# Mutating a nanobody against an actinomycete monooxygenase

A lysine sits on a helix of an antibiotic biosynthesis monooxygenase from Actinomycetes, offering a binder both a positive charge and a long hydrocarbon stem. Here we follow a nanobody modelled against that lysine and its surroundings. All structures and outcomes are computed predictions, and no binding has been measured.

Target: MLVVNRFQVTDVEVFRADARAALKALSARPGFVAGHCGGSVDEEETWVLVTRWDSVGSYRRALSAYDVKMYATPLLARALPEASAFEVNLEAGPDGDVVEHDSDRSAQPWRGSTDDGAARR

Starting nanobody: EVQLVESGGGLVQPGGSLRLSCAASGSISGIDFMAWYRQAPGKGRELVAGILNNGKIGYADSVKGRFTISRDNAKNTLYLQMNSLRPEDTAVYYCAFDEISRSTGRVTMYWGQGTLVTVSS

The two are predicted to dock like this:
């Protein structure tokens, strides 16, 4: 599960403080894999917040956590109205191996549920 | 679309009580979180209390034991009972509902226009 939120930002200091709090709250939730917040190199007012989750379910449960409601959902609600939730279809690491995932949202567990016994399915 | 209208704000002495109401119109079937936020002059907006759709309730530490959040499901109304009010509780109080898209996990926030609470002698 890859979540990509794009923002139009006018006050970068406020936005970065909000994003730091949001990432802290989100990163503490079960099934969080990684998160990144960055400014566009091409468009000065455009910022992105990207998070990776082991499943759709983990992300959905995270959105109901009280700390996430306090620090993250108000920020996420300000994202541009675009497609934001993506099934991870292809994944690669620095080894050059490309892992292919099935894209059946109703039936297939995500990357965190493969050979890692602690990962969610 | 959800529209929220707050009422019940006013001027009160320290130690006094107020009851805020938030009337919701529109469909609330998708609402995940119903909450009160507040913003004092020159400060950021902070979560005061909230109710998750599973009935779990949370409070900010600064209001625990003094404030009680409740909901009337039949009337689509959210309440905040504020007792033992202090000058630091002076703020504009906002009702907010969030909605989480079942298909995408996208967060939408609905805000009321706010009601002013002033606590002074």

Residues are numbered sequentially along each chain, without an antibody numbering scheme. The lysine is target K69. At the start, it forms salt bridges with binder D32 and D98, lies against F33 and L52, and hydrogen-bonds through its backbone to framework Y37. Nearby, I100, V107 and M109 of the binder's CDR3 loop cover target L63, T73, P74, L76 and A77.

Each mutant is built from the running best and compared with it. All mutations are in the binder.

## R106L

R106L leaves predicted affinity about the same. The CDR3 arginine only brushes target L80, P81, E82 and S84, and leucine stays similarly loose beside E82 and S84. There seems to be little interaction to lose, and the starting design remains the running best.

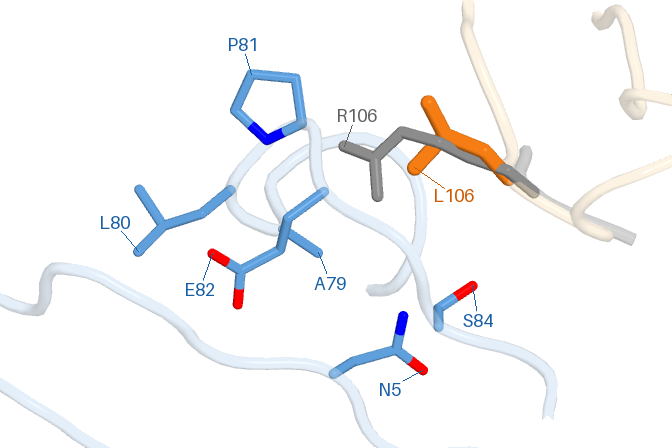
R106L near target L80, P81, E82 and S84, with the old side chain gray, the new one orange and target residues blue. These views use one predicted model apiece and draw its polar contacts as dashes; the discussion ignores those that don't recur across predictions.

## G105L

With G105L, the nanobody is expected to be a stronger binder. Glycine at this CDR3 position hardly reaches target Y59 and L63, whereas leucine rests against Y59 and R60. An aromatic ring and an arginine's stem both suit a nonpolar neighbor, which probably explains the gain. L105 is carried forward.

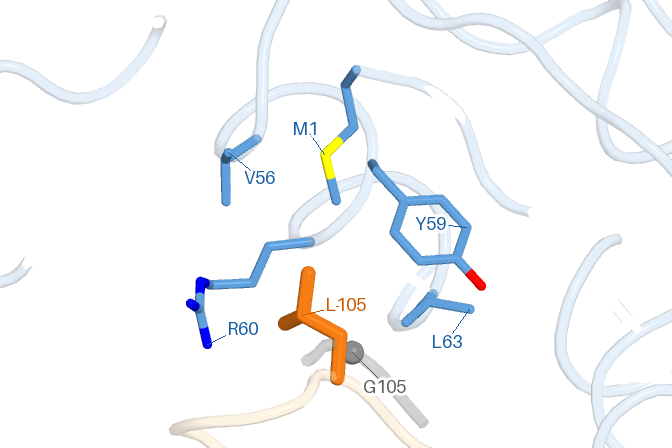
G105L beside target Y59, R60 and L63.

## R106L + V107N

R106L + V107N brings a large predicted loss and is dropped. Binder V107 nestles against target T73, L76 and A77, while asparagine only skims T73 and A77. Leucine at 106 also gives up a hydrogen bond that R106 now makes to the target's A79 backbone.

A polar amide on a mostly nonpolar patch is the likelier culprit, since R106L was neutral alone. That test preceded G105L, however, so it cannot settle the matter.

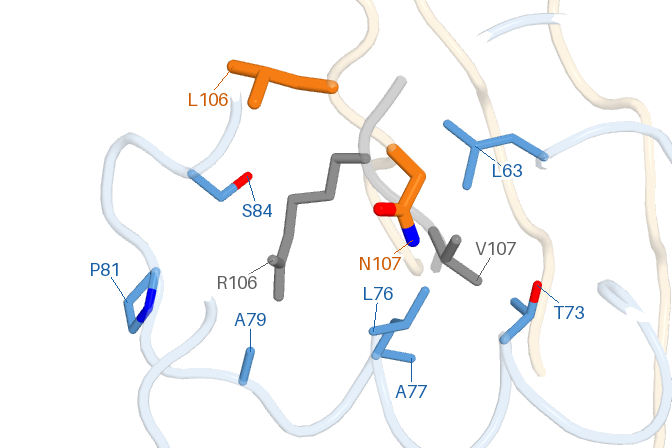
R106L + V107N with target T73, L76, A77, A79 and S84.

## M34K + D98G

Predicted affinity is higher for M34K + D98G, which becomes the running best. Glycine at CDR3 position 98 gives up the salt bridge to target K69. In CDR1, K34 grazes target M70, where methionine had no lasting contact.

The neighbors rearrange. Binder F33 adds contact with target M70 and T73, and Y37 moves its hydrogen bond from the K69 backbone to that of M70. Binder D32 loses its salt bridge, and L52 its packing against K69. Better seating of F33 may outweigh these losses, but neither mutation can be credited alone.

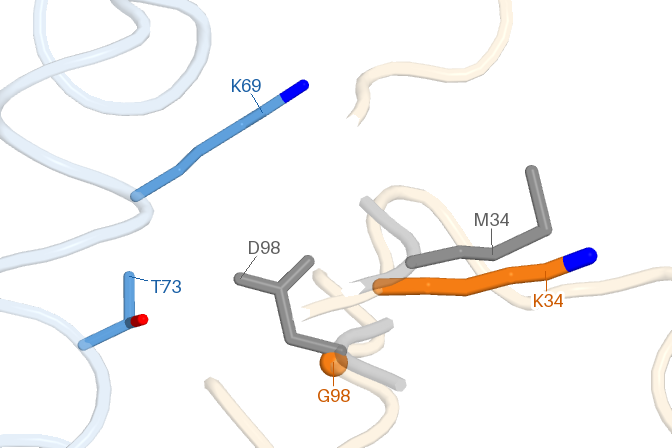
M34K + D98G with target K69 and T73.

## S103E + L105V

S103E + L105V makes no real difference to predicted binding and is not kept. Valine meets the same target residues as leucine now does, Y59, R60 and L63, suggesting that a smaller nonpolar group can serve. Binder E103 gains a backbone hydrogen bond to target R60, while R106 loses one to the target's E82 backbone.

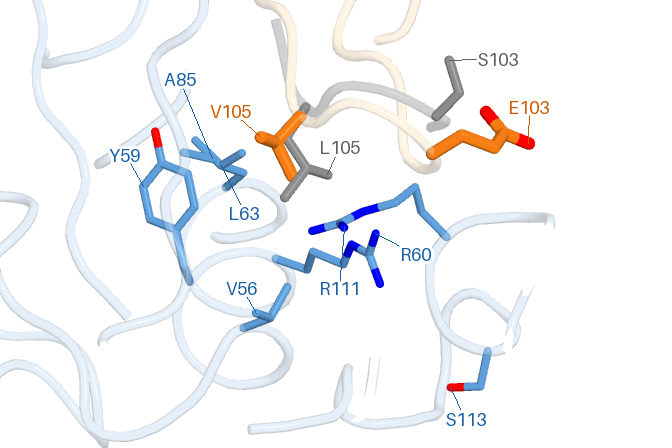
S103E + L105V near target Y59, R60 and L63.

## F33Y + G50W

By the model, F33Y + G50W is far less likely to bind. In the running best, F33 lies across target K69, M70 and T73, and CDR2's G50 sits just within reach of Y66 and M70. The mutant cannot be placed reliably, so its contacts are unknown. Tryptophan may be too bulky, though tyrosine's added hydroxyl could also matter.

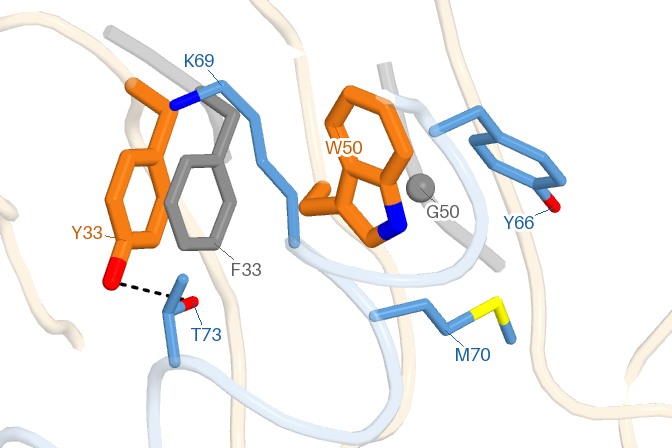
F33Y + G50W with target Y66, K69, M70 and T73.

## D32E + G50Y

Predicted affinity falls sharply with D32E + G50Y. Either acid at 32 makes only glancing contact with target K69, and Y50 finds no steady partner. The nanobody shifts on the target: F33 leaves M70, Y37 loses its hydrogen bond, and framework L47 parts from Y71. A ring in place of glycine plausibly prevents this face from sitting close.

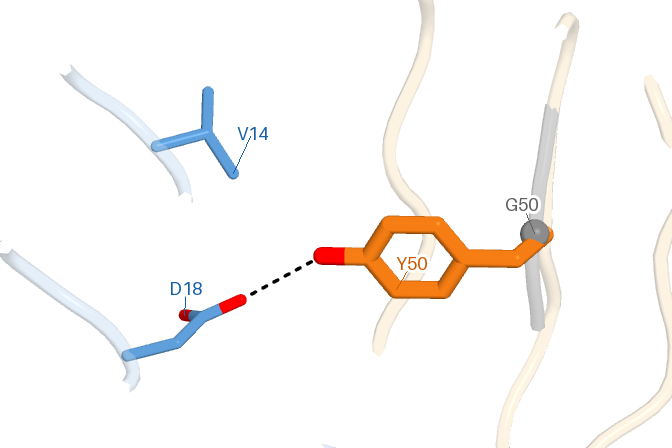
G50Y with target V14 and D18, the old binder overlaid on the new pose.

## G50V

G50V alone is expected to make a much weaker binder. Glycine's light contact with target Y66 and M70 gives way to a complex too uncertain to interpret. This mutant isolates position 50 and suggests that even a modest side chain is too much, whether through crowding or a changed backbone shape. G50 stays.

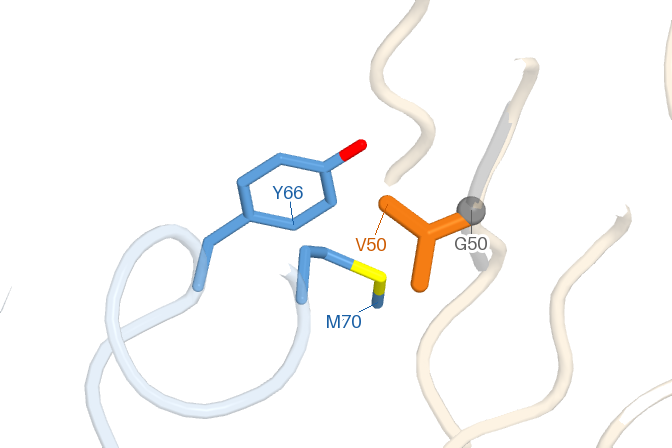
G50V overlaid on the earlier design's pose, beside target Y66 and M70.

## S103K

S103K has essentially no effect on predicted affinity. The CDR3 serine has no persistent target contact, and lysine only grazes R60. The two positive charges may stay too far apart to repel much. Serine is retained.

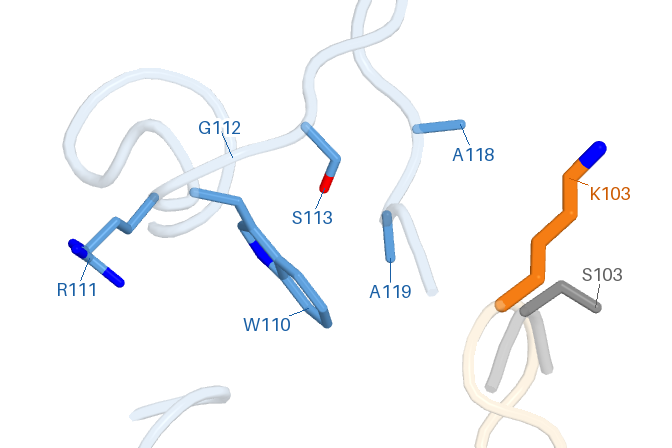
S103K with target W110, R111, G112 and S113.

## S103L

The S103L mutant is about as likely to bind as the running best, by the model, and does not replace it. Where serine makes no steady contact, leucine just reaches target R60. With both charged and nonpolar replacements tolerated, position 103 looks peripheral.

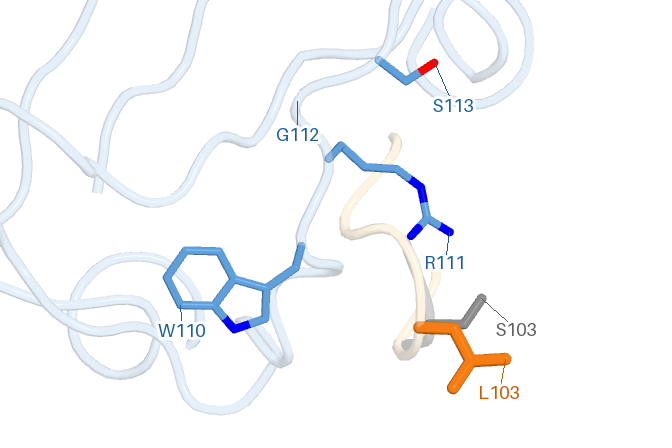
S103L with target W110, R111, G112 and S113.

## D32Y + R106V

A large predicted loss follows D32Y + R106V, so neither is kept. Tyrosine lies more fully against target K69 than aspartate does, but cannot complement its charge, and binder I100 loses contact with that lysine. Valine gives up R106's contact with target P81 and its hydrogen bond to the E82 backbone. Either mutation could be responsible.

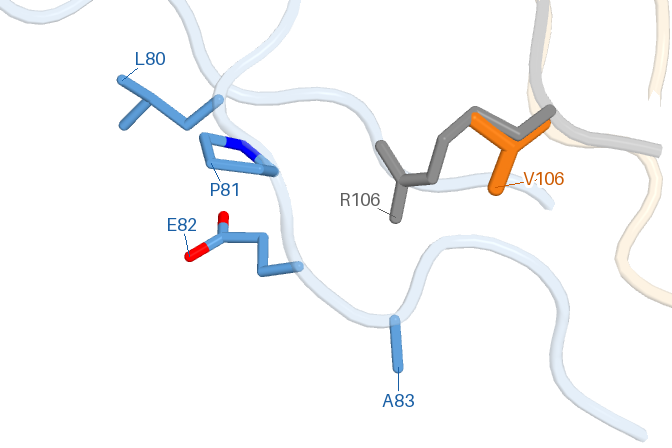
R106V beside target L80, P81, E82 and A83.

## F33E + L52F

F33E + L52F is predicted to bind far more weakly and is set aside. Beforehand, F33 covers target K69, M70 and T73 while L52 leans on Y66; afterward, no dependable arrangement emerges. Putting a charge against methionine could be costly, as could crowding Y66 with a larger ring, but both are inferences.

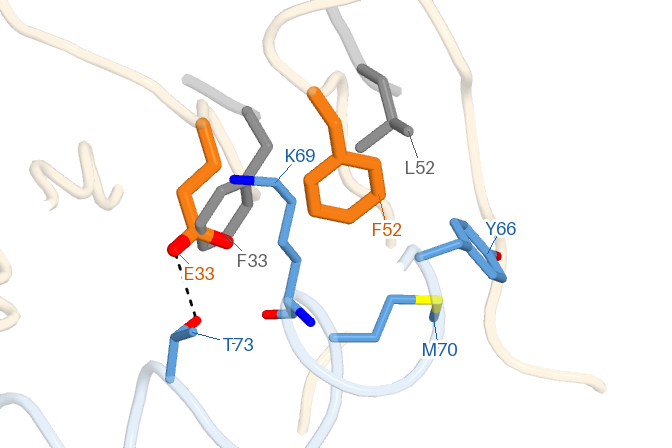
F33E + L52F with target Y66, K69, M70 and T73.

## G50I + S103E

Predicted affinity is much lower for G50I + S103E. Isoleucine does press against target M70, which glycine scarcely reaches. Yet binder F33 and Y37 lose their interactions with M70, and L47 loses target Y71, as if the new side chain props the surfaces apart. Position 103 stays out of contact, and S103E was tolerated alongside L105V, so suspicion falls on G50I. The running best is unchanged.

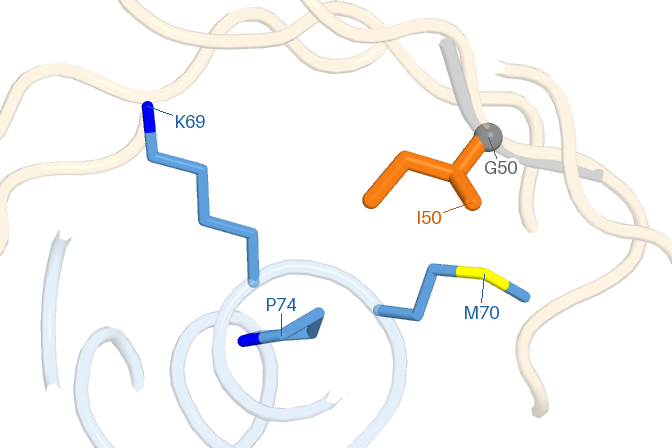
G50I with target K69, M70 and P74, the old binder overlaid on the new pose.

## F33D

F33D gives a predicted loss. Aspartate forms a salt bridge with target K69 and still contacts M70, but lacks the ring's contact with T73. Binder L52 gains contact with K69 while I100 loses it. A broad nonpolar surface appears more valuable here than a charge pair, and F33 stays.

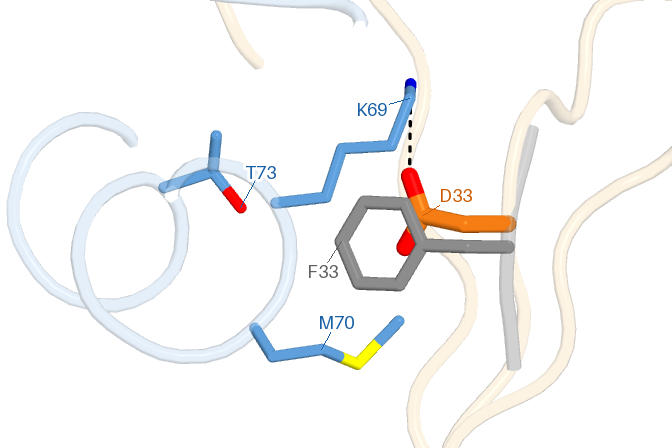
F33D against target K69, M70 and T73.

## I100Y + R102P

I100Y + R102P is more likely to bind, by the model, and becomes the running best. Isoleucine contacts target L63 and K69; tyrosine keeps L63, adds S64 and hydrogen-bonds to the R60 backbone. Where R102 has no steady partner, proline rests against target R60 and makes a backbone hydrogen bond to it.

Proline may also stiffen CDR3, and the swap removes a positive charge near R60. Elsewhere, binder D32 regains its salt bridge to K69, L52 returns to that lysine and M109 reaches T73, although R106 loses its bond to E82. The gain belongs to the pair.

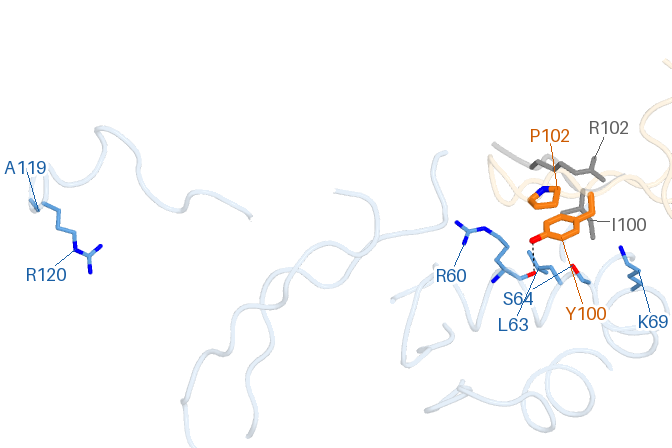
I100Y + R102P with target R60, L63, S64 and K69.

## D32E + Y100I

D32E + Y100I is expected to be a weaker binder and is not kept. Glutamate preserves the salt bridge to target K69. Isoleucine returns to L63 and K69, giving up S64 and the hydrogen bond to R60, and binder P102 no longer rests against R60. New hydrogen bonds from G50 to target Y66 and from R106 to E82 do not compensate. This fits a useful role for Y100, though D32E may contribute to the loss.

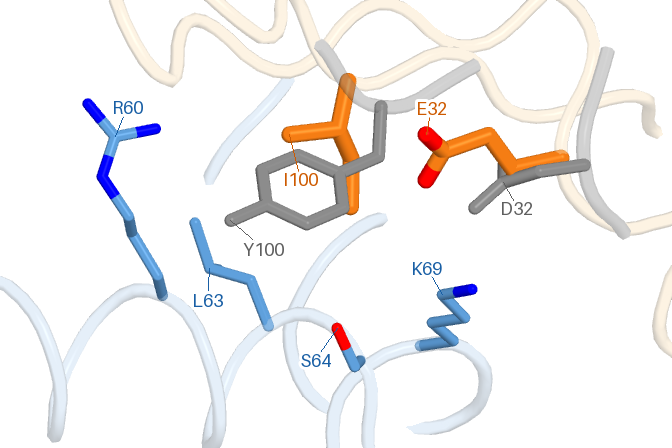
D32E + Y100I with target R60, L63, S64 and K69.

## D32E + S103V

For D32E + S103V, the predicted loss is large, and the running best stands. The salt bridge to target K69 survives, and neither serine nor valine at 103 holds a target contact. Binder Y100, however, loses its hydrogen bond to R60 and its contact with S64. The longer acid might alter how the nanobody sits, but the contacts do not fully explain so large a drop.

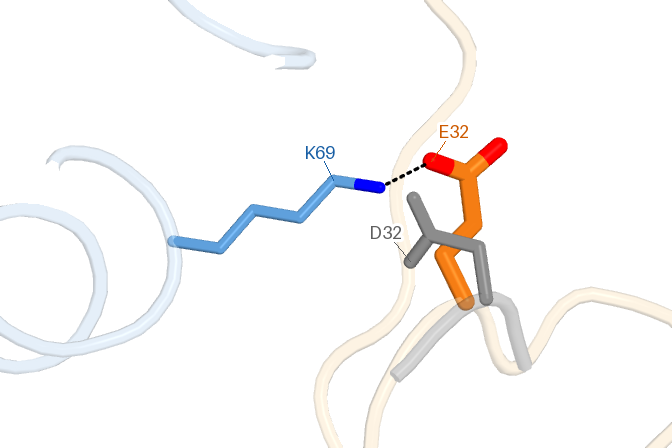
D32E beside target K69.

## G50D

G50D makes binding far less likely, by the model, and is discarded. Glycine lies close to target Y66 and M70, while the aspartate mutant yields no trustworthy placement. Since acidic and nonpolar replacements fare alike, a need for glycine's small size or backbone freedom is the simplest reading.

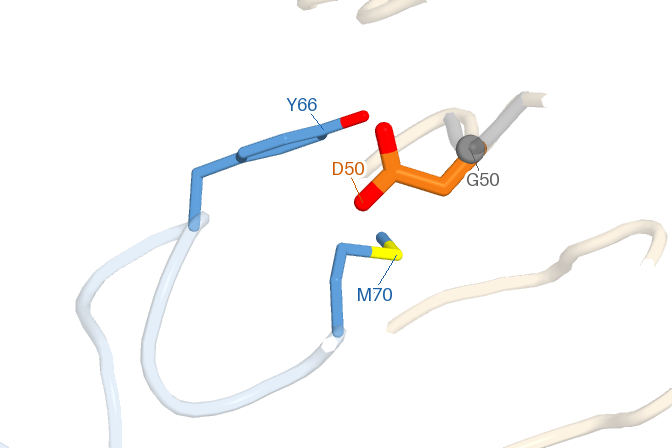
G50D overlaid on the earlier design's pose, beside target Y66 and M70.

## What this target wants from a binder

The overall best design carries M34K + D98G + I100Y + R102P + G105L. Its predicted affinity is far higher than the starting nanobody's, and its interface is modelled with confidence.

Final nanobody: EVQLVESGGGLVQPGGSLRLSCAASGSISGIDFKAWYRQAPGKGRELVAGILNNGKIGYADSVKGRFTISRDNAKNTLYLQMNSLRPEDTAVYYCAFGEYSPSTLRVTMYWGQGTLVTVSS

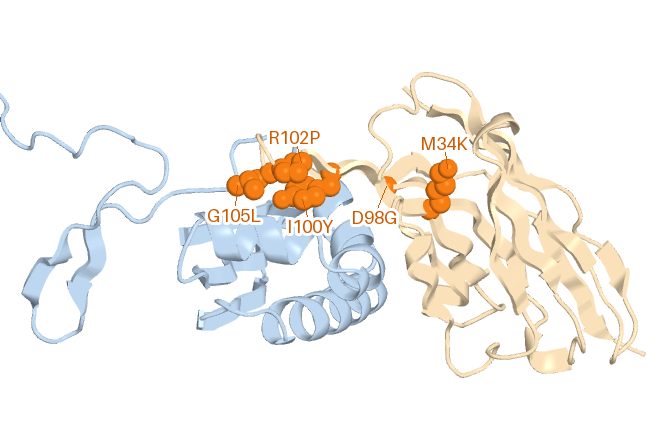
The whole final complex, with the target pale blue, the binder pale orange and side chains that differ from the start as orange spheres.

Around target Y66, K69 and M70, the predictions favor a close fit, with phenylalanine at binder position 33 and glycine at 50. Binder L47 and L52 add nonpolar contact, while Y37 and the G58 backbone supply hydrogen bonds. Aspartate at 32 pairs with K69 and looks the safest choice, although its replacements were only tried alongside other mutations. K34 and G98 are favored together.

Along target Y59, R60, L63 and S64, they favor Y100 with P102, combining packing and backbone hydrogen bonds, plus a nonpolar side chain such as leucine at 105. Hydrophobic V107 and M109 cover the patch around target T73 and A77. Position 103 allows more freedom.

The predictions argue against adding a side chain at 50, placing an acid at 33 and, less certainly, making 107 polar. Near K69, they favor preserving the close nonpolar fit over trading it for another salt bridge.